# Tuning a nanobody against co-chaperonin GroES

The starting design is a 116-residue nanobody modelled against the strands and loops of co-chaperonin GroES from the Microgenomates group.

Target sequence: MKKQLNIKPLSGFALIEPEEAEEVTASGIVLPDTAKERPAQGTVLAVGAPIKHPEHEVKAEFKVGDRVLYKKWGGDEIKIGGKEYKLVKFEDVMAVIE

Starting nanobody: QVQLVESGGGLVQPRGSLRLSCAASGFDFSKTVMSWYRQAPGKEREMVSTISSDPDITNYSDSVKGRFTISRDNAKNTVYLHMNSLKPEDTAVYYCNAARRPGGPWGQGTQVTVSS

Predicted complex (target, then binder):
Amino acid sequence: MKKQLNIKPLSGFALIEPEEAEEVTASGIVLPDTAKERPAQGTVLAVGAPIKHPEHEVKAEFKVGDRVLYKKWGGDEIKIGGKEYKLVKFEDVMAVIE
Amino acid sequence: QVQLVESGGGLVQPRGSLRLSCAASGFDFSKTVMSWYRQAPGKEREMVSTISSDPDITNYSDSVKGRFTISRDNAKNTVYLHMNSLKPEDTAVYYCNAARRPGGPWGQGTQVTVSS
């Protein structure tokens, strides 16, 4: 049996499986080509503990299984078996896709 | 059309084992994160386990870690939940879910009952 990894993000981080983002220029669909980086989409695999501050906590506003938009440039990549996963901060997850 | 069909539930004694299956169709299973959820009477549906699409990464709720194992067979479009050391607290209807649509669709679920 192939070994599987159980990755638990630390406080304030989430593990995401990126979706393949398709930019389709041949079909006539023109995506914004501005200086701003286009957000990525993915599925949340794990959510770390809240960030504790002396007077409040910051916890994720999303959960395991959610499809999210996140800042593509804002996290670290983990390569496993030729596939790329993202470890991102809570603040870099911008929306839940419903 | 997305379809999820859970099976393998039943009545089992404490410390027993069960293997659940979920047959999936209507979407690209091999590129989809899959999860198991459960719902006990009077409780909200809760995540049990999640497995990445290229099944190298798994996650488990604290209540099942070390006792349950999620796996998948992408050639058969099937996700599994191997449940060991079952406790009465594990009694629930178990559902699989395609993570791209956490609000649904849901299958019928499969009942797991752990008697004492």

Numbering runs sequentially along each chain, without an antibody scheme. The binder's CDR2 pairs with the backbone of target Leu5 and sets its Ile57 among target Ile7, Leu15, Leu45, Ile80 and Tyr85. Framework residues meet target Val64, while CDR3 lies by target Gly65 and Arg67. All structures and binding effects are computed, so experiments might show otherwise.

## Trial 1: Positions 56 and 59

Mutating aspartate 56 to glycine and asparagine 59 to serine is predicted to enhance affinity. Binder residue 56 gives up packing against target Ile80 but keeps its backbone hydrogen bond to Leu5, while residue 59 still only grazes the target. Binder Thr58 gains a backbone hydrogen bond to target Ile7, and binder Tyr60 meets target Asn6. Closer backbone pairing may explain the gain, though neither mutation can be credited alone. Both enter the running best.

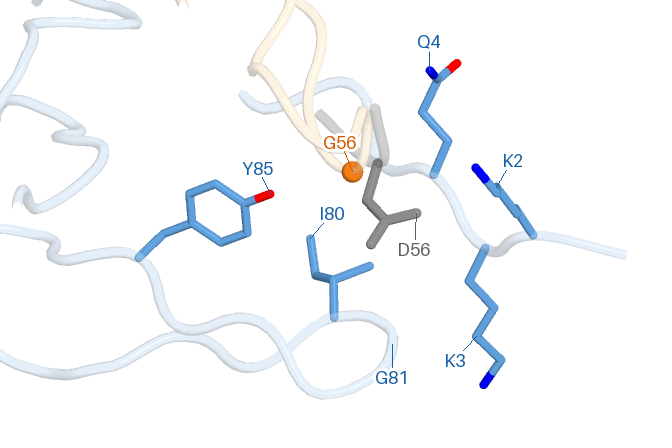
Binder aspartate 56 (gray) to glycine (orange), with target residues including Gln4, Ile80 and Tyr85 in blue. These views use one predicted model apiece and draw its polar contacts as dashes; the text counts only contacts that most of the models share.

## Trial 2: Position 99

With alanine 99 mutated to glycine, the binder is expected to bind far less avidly than the running best. Alanine rests against target Gly65, but the variant cannot be placed reliably, leaving the cause uncertain. Alanine stays.

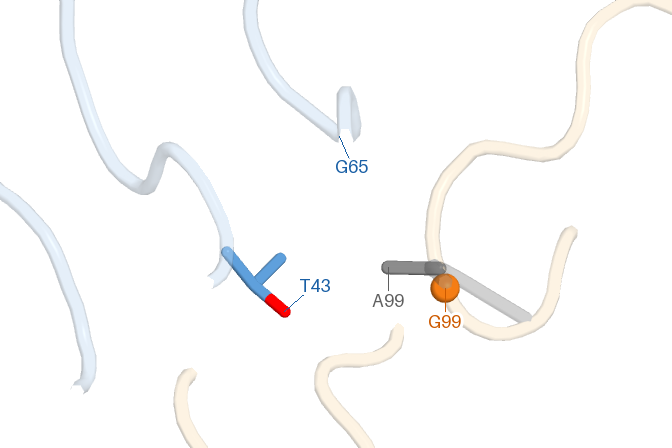
Alanine 99 to glycine, overlaid on the earlier pose beside target Thr43 and Gly65.

## Trial 3: Positions 56 and 57

In the variant taking glycine 56 to tryptophan and isoleucine 57 to valine, modelled binding is about as strong as in the running best. Tryptophan adds packing against target Lys2, Ile80 and Gly81. The shorter valine keeps target Ile7 and Tyr85 but loses Leu15, Leu45 and Ile80. These effects may cancel, and neither mutation is kept.

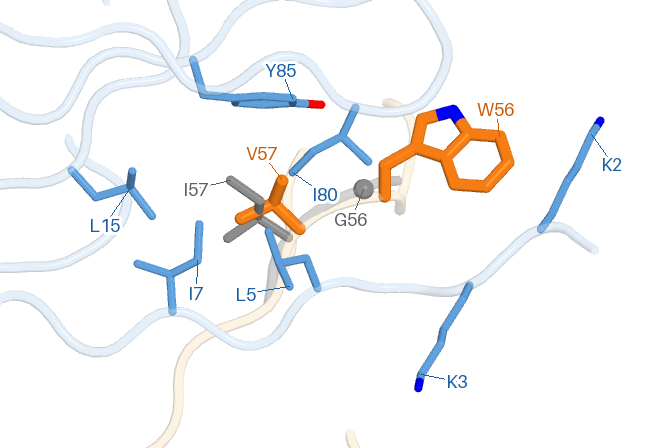
Glycine 56 to tryptophan and isoleucine 57 to valine, with target Lys2, Ile7, Ile80 and Tyr85.

## Trial 4: Position 50

With threonine 50 mutated to alanine, the binder's predicted hold tightens. Threonine presses against target Leu45 and Val64, which alanine only brushes. Binder Ser59 gains a hydrogen bond to the target's Leu45 backbone, and binder Arg101 reaches target Glu98. Binder Arg100 loses both a salt bridge to target Glu19 and its proximity to the like-charged Arg67. A smaller side chain may let the surfaces settle together. Ala50 is carried forward.

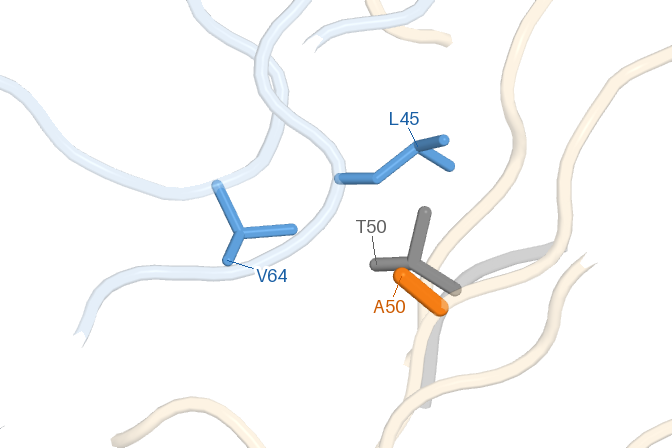
Threonine 50 to alanine, with target Leu45 and Val64.

## Trial 5: Position 99

The alanine 99 to proline variant appears, in the prediction, to bind more strongly than the running best. The proline ring lies against target Thr43 and Arg67 in place of Gly65. Binder Arg100 again nears target Arg67, and binder Arg101 leaves target Glu98. These mixed changes do not clearly explain the gain. Pro99 is retained.

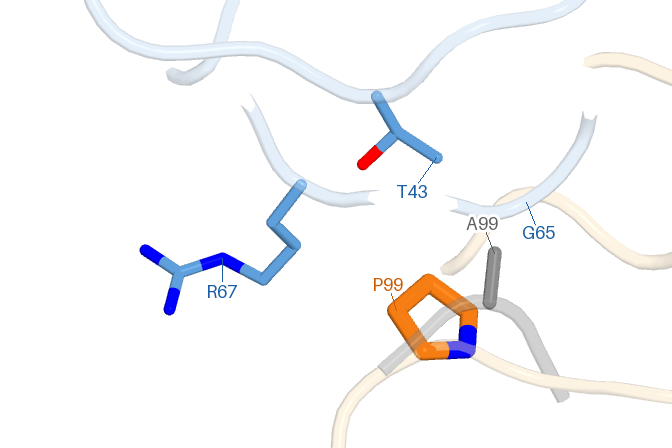
Alanine 99 to proline, with target Thr43, Gly65 and Arg67.

## Trial 6: Positions 52 and 104

Mutating serine 52 to alanine and glycine 104 to leucine is predicted to reduce affinity sharply. Binder Ser52 contacts target Leu45 and hydrogen-bonds to Tyr85, whereas binder Gly104 has no consistent partner. Losing the hydroxyl may matter, but the variant has no dependable placement and either mutation could be responsible. Both are discarded.

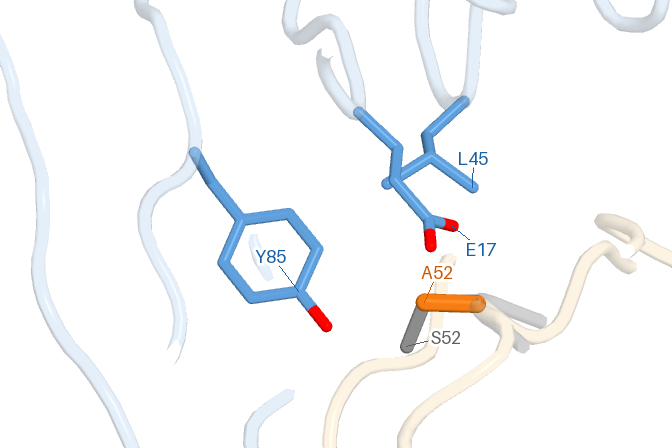
Serine 52 to alanine, with target Glu17, Leu45 and Tyr85.

## Trial 7: Position 97

With asparagine 97 mutated to histidine, the binder is expected to bind about as avidly as the running best. Asparagine skims target Val64 and Gly65, while the larger histidine settles against Gly65. Binder Pro99 loses target Thr43, and binder Arg100 draws away from the charge of target Arg67. The exchange seems even, and asparagine stays.

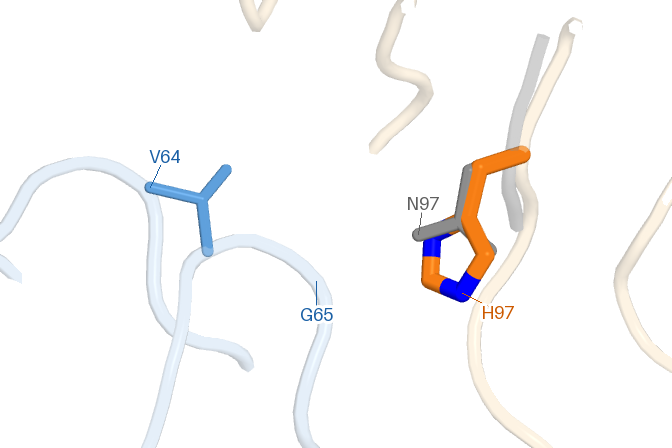
Asparagine 97 to histidine, with target Val64 and Gly65.

## Trial 8: Position 100

In the arginine 100 to alanine variant, computed binding is weaker than in the running best. Arginine packs against target Arg67 despite their shared charge, whereas alanine scarcely reaches target Gly65, Arg67 and Ile97. The long side chain's packing may outweigh the repulsion. Arginine remains.

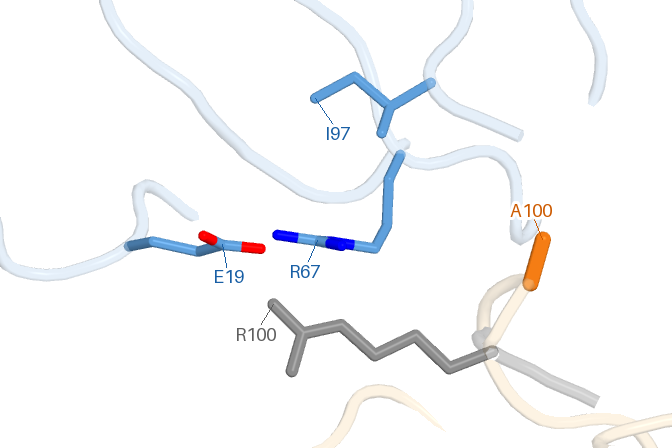
Arginine 100 to alanine, with target Glu19, Arg67 and Ile97.

## Trial 9: Positions 99 and 100

With proline 99 mutated to glycine and arginine 100 to alanine, the predicted hold loosens greatly. Both positions stop packing against target Arg67, although binder Ala100 gains a backbone hydrogen bond to target Gly65. In CDR2, Asp54 loses its contacts with target Lys83 and Tyr85 while binder Ser53 bonds to that lysine, suggesting a wider rearrangement. The pair is dropped.

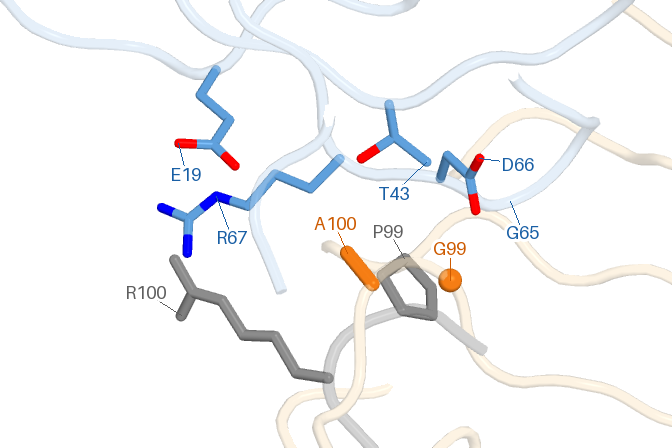
Proline 99 to glycine and arginine 100 to alanine, with target Thr43, Gly65 and Arg67.

## Trial 10: Position 99

As modelled, the proline 99 to tyrosine variant binds far less strongly than the running best. Tyrosine keeps contact with target Arg67 but loses Thr43, and the charge of binder Arg100 moves away from target Arg67. The aromatic ring may be too bulky here. Proline stays.

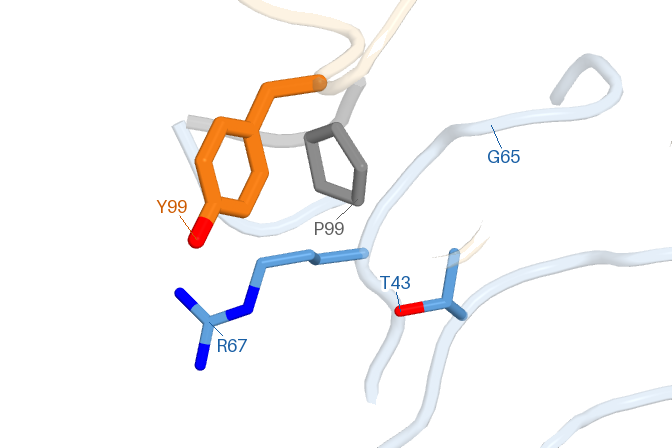
Proline 99 to tyrosine, with target Thr43, Gly65 and Arg67.

## Trial 11: Position 50

Mutating alanine 50 to methionine is predicted to reduce affinity severely. Alanine lies lightly beside target Leu45 and Val64, and the variant yields no trustworthy arrangement. Since alanine also outperforms threonine, space here is probably limited. Alanine remains.

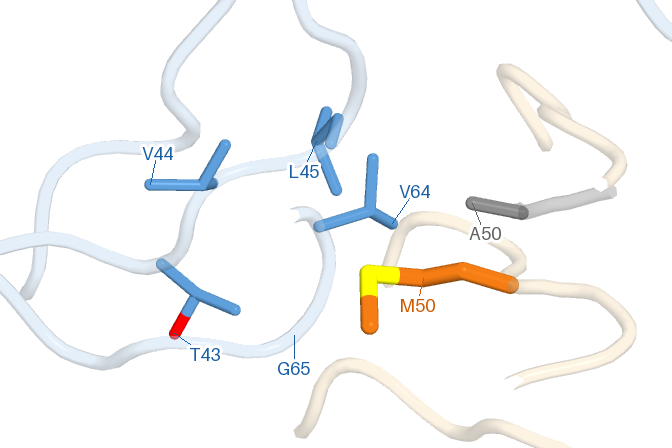
Alanine 50 to methionine, with target Thr43, Leu45 and Val64.

## Trial 12: Position 99

With proline 99 mutated to glycine, the binder is expected to bind about as avidly as the running best. Packing against target Thr43 and Arg67 gives way to faint contact with Thr43 and Gly65, so it seems dispensable here. Yet glycine is costly in trial 2, with binder Thr50, and in trial 9, with binder Ala100. Its effect apparently depends on the surrounding sequence. Proline is kept.

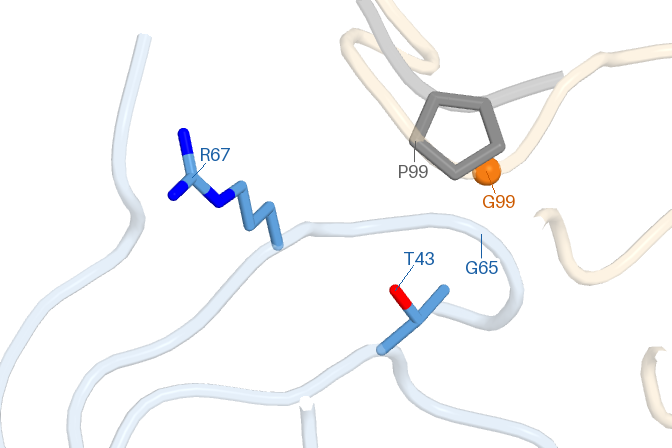
Proline 99 to glycine, with target Thr43, Gly65 and Arg67.

## Trial 13: Position 59

In the serine 59 to threonine variant, predicted binding is about as strong as in the running best. Threonine preserves the hydrogen bond to the target's Leu45 backbone and adds packing against Leu45 and Ala46. Binder Ala50 also meets that leucine. The extra contact brings no clear benefit, and serine stays.

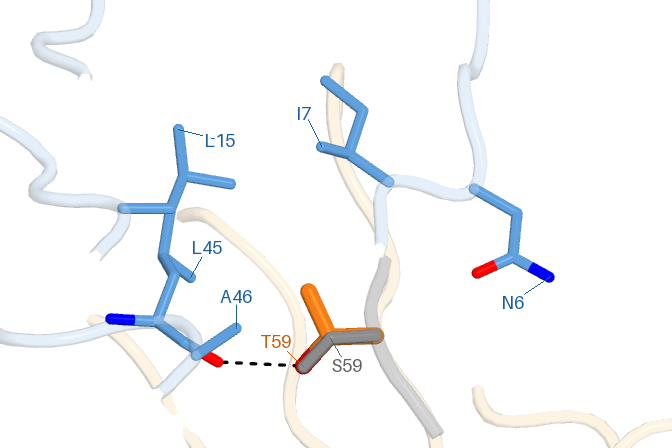
Serine 59 to threonine, with target Ile7, Leu45 and Ala46.

## Trial 14: Positions 51 and 54

With isoleucine 51 mutated to phenylalanine and aspartate 54 to serine, the computed hold loosens greatly. Phenylalanine leans on target Gln4, which isoleucine hardly reaches. Residue 54 trades its hydrogen bond to target Tyr85 for one to Lys83, which binder Ser53 also engages. Binder Ser52 and Pro55 lose their hydrogen bonds to target Tyr85 and Gln4, respectively. Either mutation may disturb this polar network, and neither is kept.

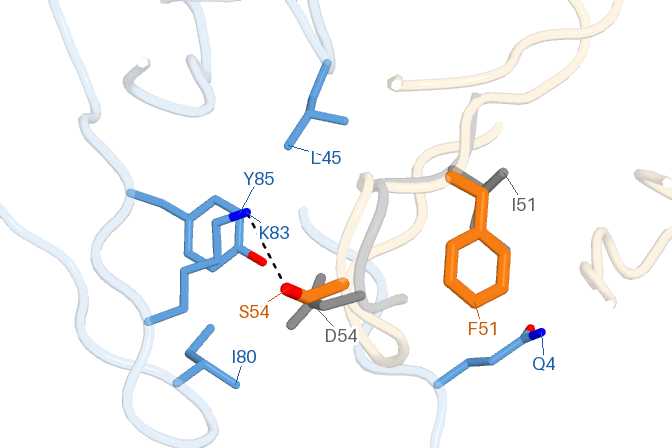
Isoleucine 51 to phenylalanine and aspartate 54 to serine, with target Gln4, Lys83 and Tyr85.

## Trial 15: Positions 35 and 99

The variant taking serine 35 to glycine and proline 99 to tyrosine appears, as modelled, to bind much less strongly than the running best. Residue 35 loses a marginal contact with target Val64, and residue 99 shifts from target Thr43 and Arg67 to Gly65. Tyrosine alone is damaging in trial 10 and could account for the loss. Both are rejected.

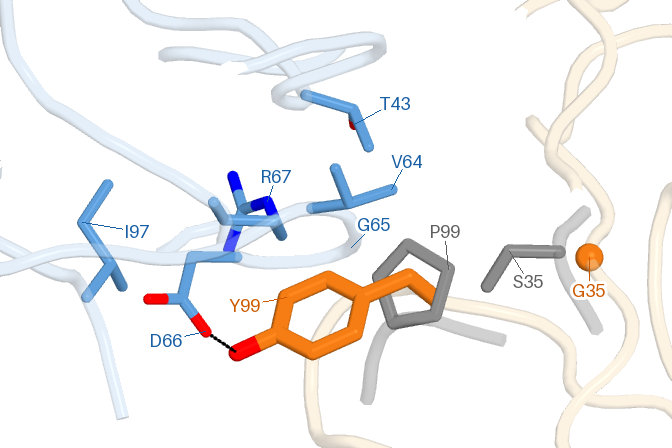
Serine 35 to glycine and proline 99 to tyrosine, with target Val64, Gly65 and Arg67.

## Trial 16: Positions 52 and 55

Mutating serine 52 to phenylalanine and proline 55 to leucine is predicted to reduce affinity steeply. Binder Ser52 hydrogen-bonds to target Tyr85, and the binder's Pro55 backbone to target Gln4. The variant cannot be positioned with confidence, so crowding, a lost hydroxyl or a reshaped loop are only possible causes. Neither mutation is adopted.

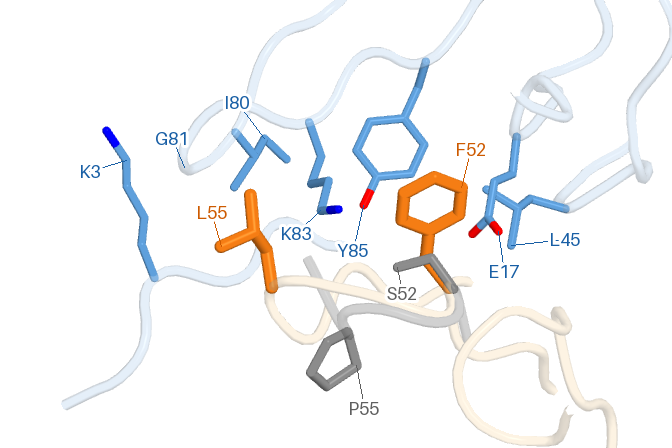
Serine 52 to phenylalanine and proline 55 to leucine, overlaid on the earlier pose with target Glu17, Leu45 and Tyr85.

## What the target wants from a binder

The overall best design comes from trial 5 and carries Ala50, Gly56, Ser59 and Pro99. Its predicted binding is far better than the starting design's, with moderate confidence in the interface.

Final nanobody: QVQLVESGGGLVQPRGSLRLSCAASGFDFSKTVMSWYRQAPGKEREMVSAISSDPGITSYSDSVKGRFTISRDNAKNTVYLHMNSLKPEDTAVYYCNAPRRPGGPWGQGTQVTVSS

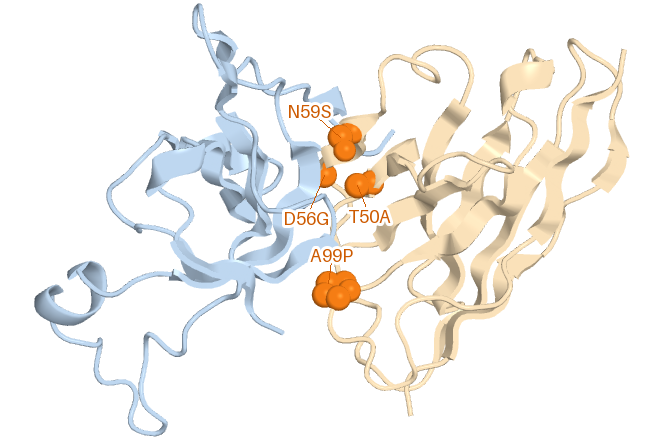
The final complex, with the target pale blue, the binder pale orange and the mutated side chains as orange spheres.

The predictions favor an interface centred on CDR2. Binder Gly56 and Thr58 pair with the target strand at Leu5 and Ile7, while binder Ile57 covers the hydrophobic patch. Small polar side chains at binder positions 52 to 54 hydrogen-bond to target Glu17 and Tyr85, and serine or threonine at binder position 59 bonds to the target's Leu45 backbone. Binder Val33, Tyr37, Met47 and Asp62 add contacts but remain untested.

Binder position 50 does best with the small alanine. Position 99 favors compact proline, tolerating glycine only in some settings, and position 100 prefers arginine to alanine despite the nearby positive charge. The predictions argue against bulk at positions 50 and 99, trimming positions 99 and 100 together, and combinations that disturb the hydrogen bonds around binder Ser52 and Asp54.